Client: What is the target, and where is the site?

Consultant: It is a BON domain-containing protein from Pirellulaceae, possibly just one domain of it. The site spans a helical face and nearby loops. Everything I say about structures and binding is computed, not measured.

Client: The target sequence is: MIPNPTIDDICRKIETSVQRVASITELRCTNEDGKFVLHGRASSREEALLAGVAARLVPGVQTISSELKVSRS

The starting antibody Fv is: VH: QVQLQQPGAELVKPGASVKMSCKASGYTFTRSYITWVKQRPGQGLEWIGDIDADDGETNYNEKFKSKATLTVDTSSSTAYMQLRSLTSEDSAVYYCARGDGYNWLEIGGYKYWGQGTSVTVSS VL: DIVLTQSPVSLAVSLGQRATISCRASESLSGIFYDDLYWYQQKPGQAPKLLIYRASNLASGIPARFSGSGSRTDFTLTIHPVEADDVATYYCQQDLSGPPTFGGGTKLEIK

Predicted structure:
């Protein structure tokens, strides 16, 4: 069985959408137990929230889980 | 069930150091920040700093930057705070606390608290 | 640092009545998505307990007689009806910018 191309395609769209609006380093999308999960480092809590909003704009993404680390600066 | 366990009391001499623990259970320790808060008798609450339990990255209130050192031991799910050069101003209850989640979905407040460690600096 | 000023410093309220506690911030607490203001209850000898997050949201396990309102710089915690179990000190807290800071506290007693 090949990997799930639809999931990988959605994750690539999520990453592109997030990168357009938020400064997230080491940004990576995964699907864990049927849930899309964002990984990376946000420069603030508001950047992390923007990342979540941008991810939910991608068609087929109803929910997104966060593993984003947030630095205080 | 999330729990943060702290020793109840420490009696210490001026000029000494004290290191107190905050042992976490009931959740994945490395997916949270541990926050430390000071409360002097009859006074309000002061944020000391926090530490990322995953990589040990710290943030300090400038007021406490020269006083406190935060560390974690992931193998024992324990956060530590060391206070140095103790004076009577350091006599207080010190709490550790945790938010309800990691990063951008976190409610920003502190839902889970330890019972506090009472530090008394004797003259 | 953002200063939070609570009023009154203390109040006494009859059982069944309404208690109103104010928190004023030295600068706006409005972020992009919400006001970054929290309310805690602390009873003697206990750790603070989260009541309200993001200005107006009731934390899980907290009775509905607690409510939060306000925006930007002016926030209110309301307790109605007041019960004996509500004897405590109440603190507001912000986490928008700089170090998180707490208000000076408001002590609620039953008269």
């Amino acid at each position: 069985m090949i990997p799930n191309p639809t999931i990988d395609d959605i994750c690539r769209k999520i990453e592109t959408s997030v990168q357009r609006v938020a400064s997230i380093t080491e940004l990576r999308c995964t699907n864990e137990d049927g849930k899309f999960v964002l990984h990376g480092r946000a420069s603030s809590r508001e950047e992390a929230l923007l990342a979540g909003v941008a991810a939910r704009l991608v068609p087929g993404v109803q929910t997104i889980s966060s593993e984003l680390k947030v630095s205080r600066s | 069930q999330v729990q943060l366990q702290q020793p109840g009391a420490e009696l210490v001499k001026p000029g000494a150091s004290v290191k107190m623990s905050c042992k976490a259970s009931g959740y994945t320790f490395t997916r949270s920040y541990i926050t430390w808060v000071k409360q002097r008798p009859g006074q309000g609450l002061e944020w000391i700093g926090d530490i990322d339990a995953d990589d040990g990255e710290t943030n300090y209130n400038e007021k406490f930057k020269s006083k406190a050192t935060l560390t974690v031991d992931t193998s024992s799910s324990t956060a530590y705070m060391q206070l140095r050069s103790l004076t009577s101003e350091d006599s207080a209850v010190y709490y550790c606390a945790r938010g309800d989640g990691y990063n951008w979905l976190e409610i920003g407040g502190y839902k889970y608290w330890g019972q506090g460690t009472s530090v008394t600096v004797s003259s | 640092d953002i200063v939070l000023t609570q009023s009154p410093v203390s109040l006494a309220v009859s059982l069944g009545q309404r208690a109103t506690i104010s928190c004023r911030a030295s600068e706006s607490l409005s972020g992009i998505f919400y006001d970054d203001l929290y309310w805690y209850q602390q009873k003697p000898g206990q750790a603070p307990k989260l009541l309200i997050y993001r200005a107006s949201n009731l934390a899980s396990g907290i009775p509905a007689r607690f409510s939060g309102s306000g925006s930007r710089t002016d926030f209110t915690l309301t307790i109605h009806p007041v019960e004996a179990d509500d004897v405590a000190t109440y603190y507001c807290q912000q986490d928008l910018s700089g170090p998180p800071t707490f208000g000076g506290g408001t002590k609620l007693e039953i008269k």

How are residues named?

Consultant: Numbering runs sequentially along each chain, without an antibody scheme. Binder residues carry VH or VL; all others are the target's. Each design is compared with the parent sequence, the best so far.

Client: What happens with VH Trp104 to Leu, in CDR-H3?

Consultant: Predicted affinity is essentially unchanged, so the parent stays. Tryptophan lies against Ala48, Leu49, Gly52, Ile64, Ser66 and Leu68, and hydrogen-bonds to Ser66. Leucine only touches Ala48, Leu49 and Ser66, suggesting that a smaller hydrophobic group suffices.

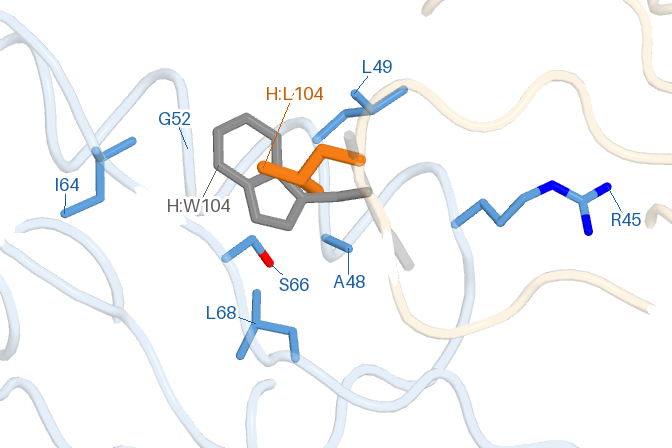
VH Trp104 to Leu near Ala48, Leu49 and Ser66, with the old side chain gray, the new one orange and target residues blue. The close-ups each come from a single predicted structure, whose polar contacts are dashed; the description keeps to bonds found in a majority of the models.

Client: And VH Arg31 to Leu and Asn103 to Ala, with VL Gly31 to Tyr and Phe33 to Tyr?

Consultant: The modelled interaction gets weaker, and the swaps are dropped. In the parent, VH Arg31 pairs with Glu67, VH Asn103 hydrogen-bonds to Leu68's backbone, VL Gly31 grazes Glu46, and VL Phe33 covers Leu49, Leu50 and Val53. Lost polar bonds or added bulk could be responsible, but the variant has no reliable placement to inspect.

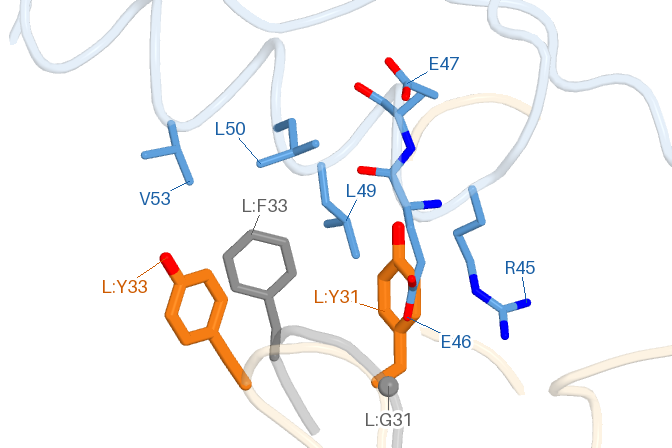
VL Gly31 to Tyr and Phe33 to Tyr, overlaid on the parent's pose near Glu46, Leu49, Leu50 and Val53.

Client: What about VH Leu105 to Val?

Consultant: The modelled interface holds level, and leucine stays. It rests on Ser66, whereas the shorter valine makes no consistent contact, so that touch probably contributes little.

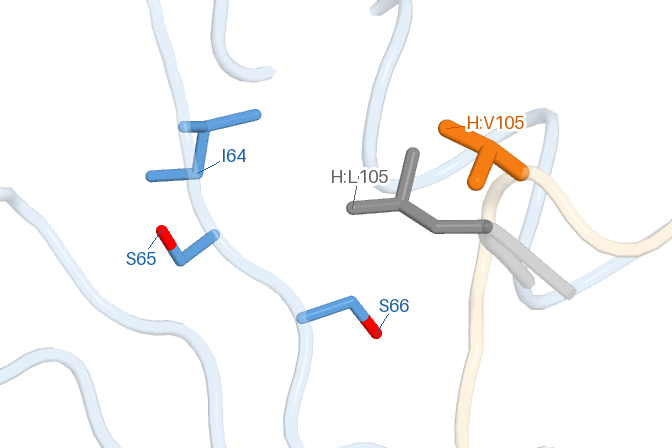
VH Leu105 to Val beside Ile64, Ser65 and Ser66.

Client: How about VH Arg31 to Lys in CDR-H1, with VH Asp52 to Phe in CDR-H2?

Consultant: Predicted affinity increases, making this the parent sequence. Lysine keeps arginine's salt bridge to Glu67 and also reaches Glu32. Phenylalanine lies against Lys69, which aspartate only brushed; a ring can suit lysine's hydrocarbon stem. VH Tyr33 and VH Glu57 also engage Lys69, while VH Asp54 and VH Tyr102 leave it and VH Asp55 loses Arg41. Neither swap can take sole credit.

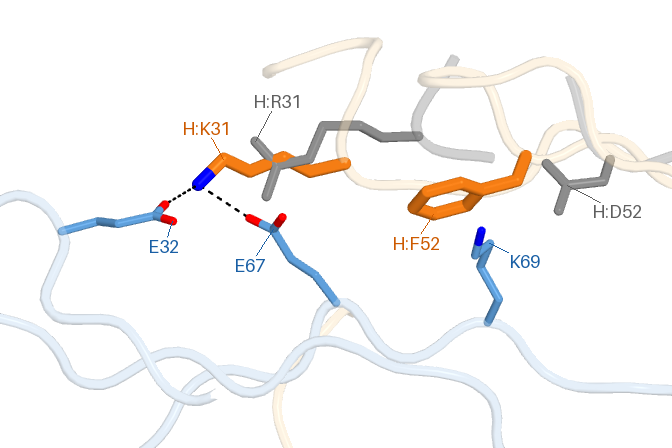
VH Arg31 to Lys and Asp52 to Phe with Glu32, Glu67 and Lys69.

Client: What does VH Asn103 to Asp do?

Consultant: By the model, this design is about as likely to bind, so it isn't kept. Asparagine now only skims Ile64 and Ser66, and aspartate skims Ser66 without finding a charged partner. VH Trp104 adds contacts with Leu38, Ser65 and the Ala48 backbone, to no evident benefit.

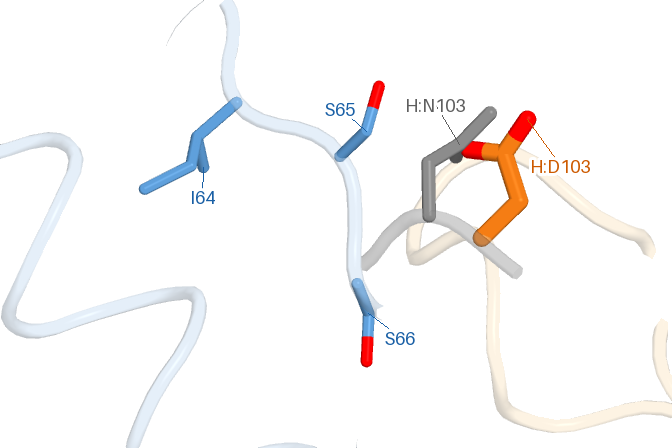
VH Asn103 to Asp near Ile64, Ser65 and Ser66.

Client: And VH Glu57 to Gln, in CDR-H2?

Consultant: Predicted affinity hardly moves, and the parent stands. Glutamate forms salt bridges with Arg41 and Lys69; neutral glutamine merely grazes them and Val70. VH Asp55 settles against Lys69, perhaps compensating.

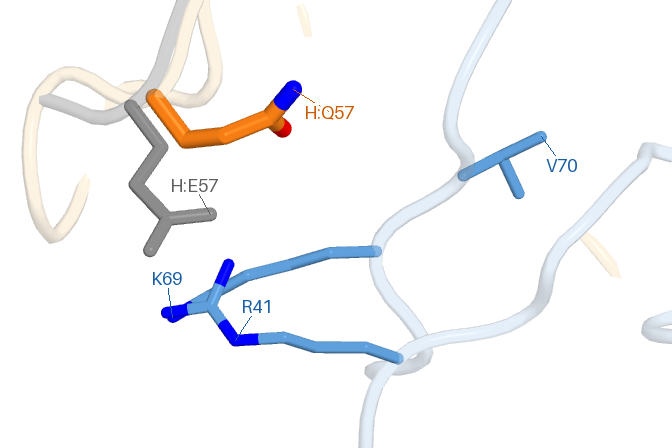
VH Glu57 to Gln with Arg41, Lys69 and Val70.

Client: What comes of VL Asp95 to Lys, in CDR-L3?

Consultant: The modelled interface deteriorates, so aspartate stays. It forms salt bridges with Arg45 and Arg72, plus a backbone hydrogen bond to Arg45. The variant's position is uncertain, but a positive charge between these arginines would plausibly turn attraction into repulsion.

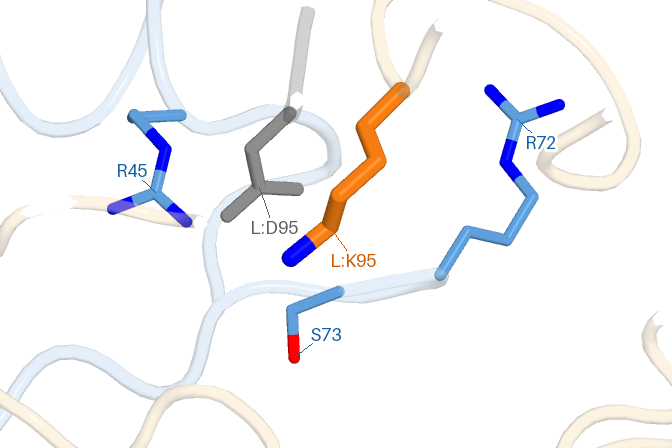
VL Asp95 to Lys near Arg45, Arg72 and Ser73.

Client: How does VH Tyr102 to Asn fare?

Consultant: The modelled interaction is about as strong, leaving the parent in place. Tyrosine's contact here is a backbone-to-backbone hydrogen bond with Ser66, while asparagine only brushes Ser65 and Ser66. The ring seems dispensable in this parent.

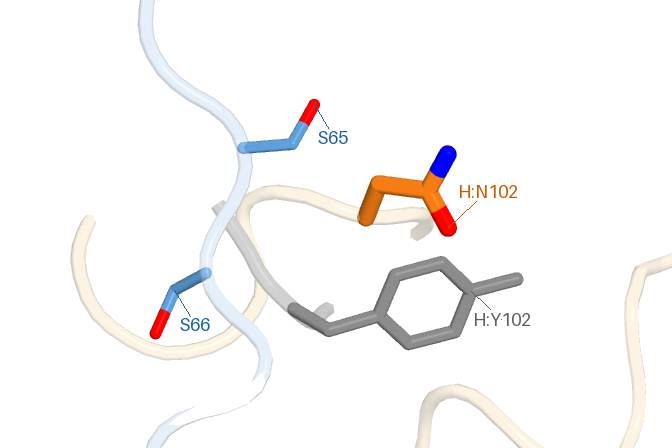
VH Tyr102 to Asn beside Ser65 and Ser66.

Client: What about VH Glu57 to Asp?

Consultant: The modelled interaction gets stronger, and aspartate is carried forward. It still pairs with Arg41 and rests against Lys69, but gives up the Lys69 salt bridge. The contacts don't explain the gain. Since glutamine matched glutamate, a shorter, less flexible side chain may matter more than charge alone.

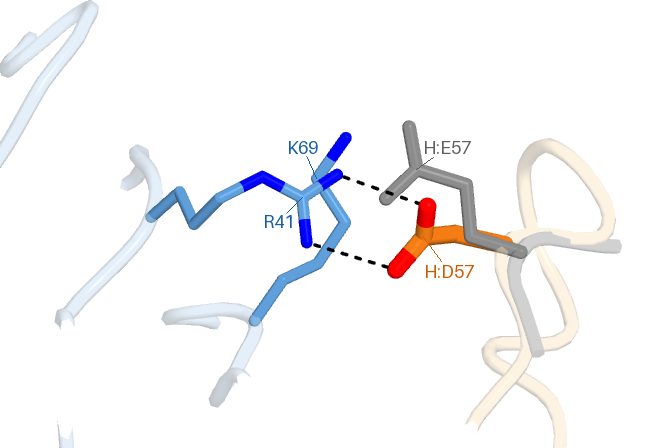
VH Glu57 to Asp with Arg41 and Lys69.

Client: And VH Asp50 to Arg and Glu106 to Thr, with VL Ile32 to Pro and Tyr38 to Asn?

Consultant: Predicted affinity decreases sharply, and none is kept. In the parent, VH Asp50 pairs with Arg72, VL Ile32's backbone hydrogen-bonds to Glu46, and VL Tyr38 hydrogen-bonds to Arg45; VH Glu106 has no regular partner. Arginine could repel Arg72, proline has no backbone NH to donate, and asparagine may fall short. Without a dependable pose, these remain suspicions.

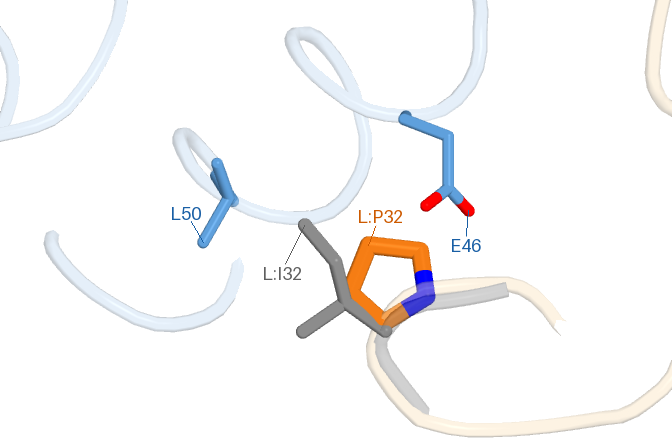
VL Ile32 to Pro, overlaid on the parent's pose beside Glu46 and Leu50.

Client: What about VH Asp54 to Ser, Asn103 to Asp, Trp104 to Ile and Leu105 to Phe together?

Consultant: The modelled interface improves, and all four enter the parent sequence. VH Asp103 forms a salt bridge with Arg56, where asparagine only skimmed Ile64 and Ser65. Tryptophan and leucine had come to lie against Arg56; now VH Ile104 meets Val53 and VH Phe105 takes Arg56. VH Tyr102 gains a backbone hydrogen bond to Ser66, and VH position 54 stays out of steady contact. VH Asp103 alone made no difference earlier, so any benefit probably depends on its surroundings.

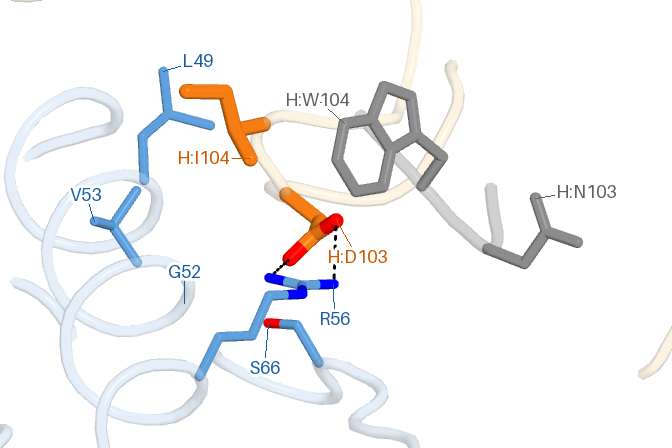
VH Trp104 to Ile and Asn103 to Asp near Val53, Arg56 and Ser66, with the old binder overlaid on the new pose.

Client: And VL Phe33 to Leu in CDR-L1, with VL Leu96 to Asn in CDR-L3?

Consultant: This design is less likely to bind, by the model, and is set aside. Phenylalanine spans Leu49, Leu50 and Val53, but its replacement reaches only Leu49. Asparagine loses a faint touch on Glu46, and VH Tyr102 loses its Ser66 bond. Reduced hydrophobic cover is a likely cause, though it isn't isolated.

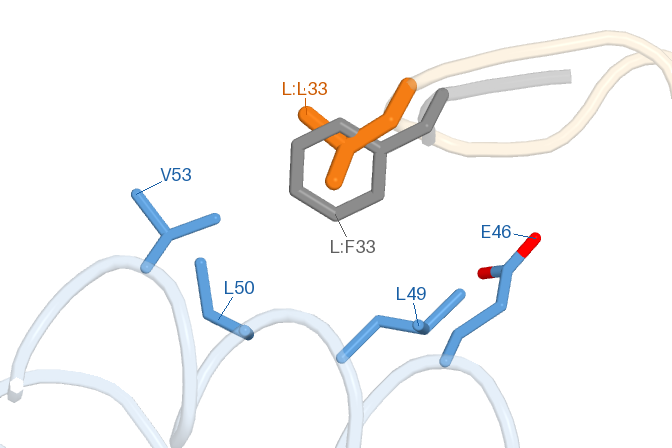
VL Phe33 to Leu with Glu46, Leu49, Leu50 and Val53.

Client: What does VL Pro100 to Ile do, in CDR-L3?

Consultant: Predicted affinity increases, so isoleucine joins the parent. Both residues lie against Arg72, but elsewhere VH Ile104 gains Leu49 and VL Asp36 nestles against Arg45. Replacing rigid proline may let the interface settle more closely.

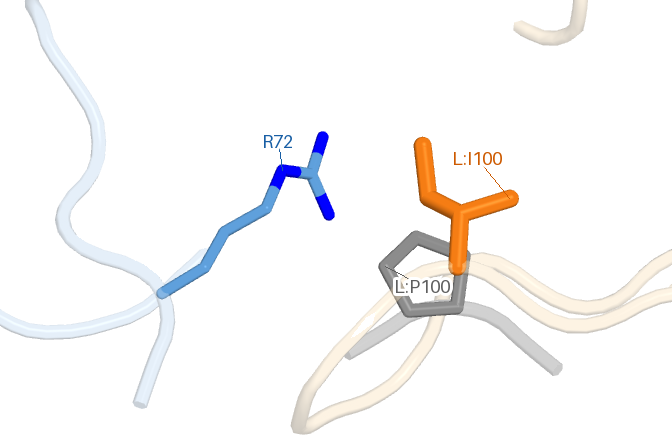
VL Pro100 to Ile beside Arg72.

Client: How about VH Asp57 to Ser, Ile104 to Arg and Phe105 to Met, with VL Asp95 to Ala?

Consultant: The modelled interaction gets much weaker, so the parent stays. The swaps remove the acids pairing with Arg41, Arg45 and Arg72, put a charge in the position facing hydrophobic Leu49 and Val53, and take the ring from Arg56. No trustworthy pose emerges, and any of these could contribute.

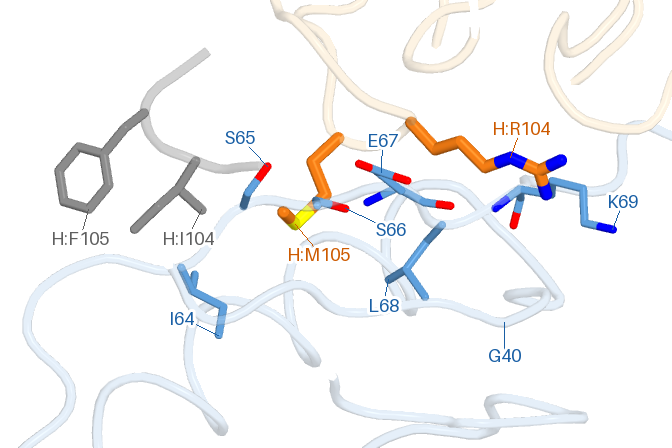
VH Ile104 to Arg and Phe105 to Met, overlaid on the parent's pose near Ile64, Ser66 and Leu68.

Client: And VH Asp57 to Gln and Tyr102 to Glu, with VL Gly31 to Asn and Phe33 to Met?

Consultant: Predicted affinity decreases, and the swaps are discarded. Glutamine keeps Lys69 but loses Arg41. Glutamate finds Lys35 and retains a backbone bond to Ser66, but sheds tyrosine's contacts with Arg45, Val70 and Arg72. Asparagine reaches Leu49, where glycine grazed Glu46, while methionine only skims Val53. VH Ile104 also shifts from Leu49 and Val53 to Gly52 and Ile64. The new contacts apparently don't repay the losses.

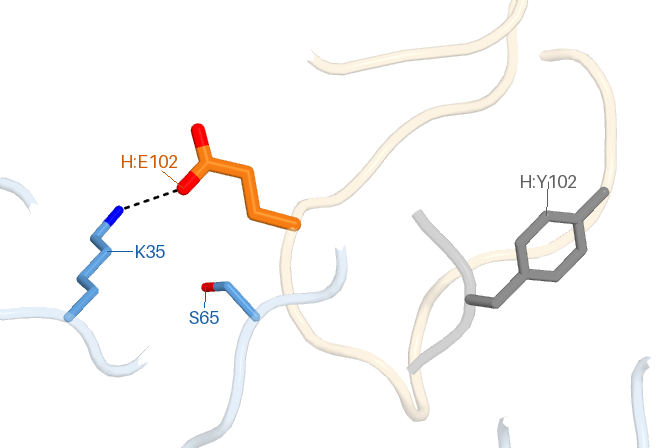
VH Tyr102 to Glu near Lys35 and Ser65, with the old binder overlaid on the new pose.

Client: Which design is best overall?

Consultant: The one that added VL Ile100. It also carries VH Lys31, Phe52, Ser54, Asp57, Asp103, Ile104 and Phe105. Its predicted affinity is far above the start's, and its interface is modelled with confidence.

Its sequence is: VH: QVQLQQPGAELVKPGASVKMSCKASGYTFTKSYITWVKQRPGQGLEWIGDIFASDGDTNYNEKFKSKATLTVDTSSSTAYMQLRSLTSEDSAVYYCARGDGYDIFEIGGYKYWGQGTSVTVSS VL: DIVLTQSPVSLAVSLGQRATISCRASESLSGIFYDDLYWYQQKPGQAPKLLIYRASNLASGIPARFSGSGSRTDFTLTIHPVEADDVATYYCQQDLSGPITFGGGTKLEIK

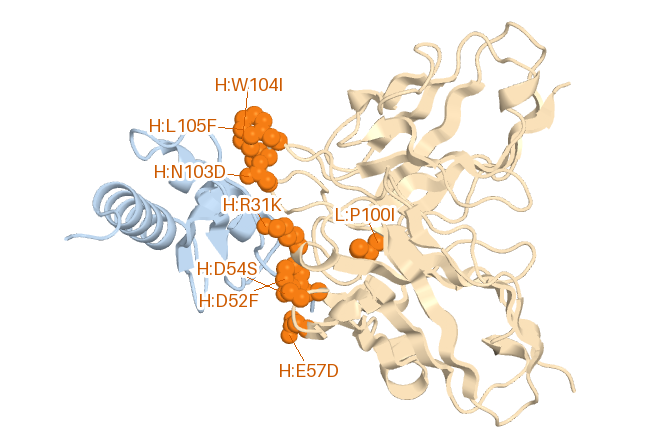
The final complex, with the target pale blue, the binder pale orange and side chains differing from the start as orange spheres.

Client: So what does this target want from a binder?

Consultant: The predictions favor acids facing its basic residues: VL Asp95 at Arg45 and Arg72, VL Asp36 at Arg45, VH Asp50 at Arg72, VH Asp57 at Arg41, VH Asp55 at Lys69 and VH Asp103 at Arg56. Opposite Glu32 and Glu67, they favor a base, VH Lys31.

They also favor hydrophobic cover on the helix: VL Phe33 over Leu49, Leu50 and Val53, with VH Ile104 alongside, where large size seems unnecessary. VH Phe52, VH Phe105 and VL Ile100 provide nonpolar surfaces against Lys69, Arg56 and Arg72.

The clearest thing to avoid is a positive charge at VL 95. Arginine at VH 50 or VH 104, proline at VL 32 and replacing VL Phe33 also look unfavorable, though those swaps appear only in combinations.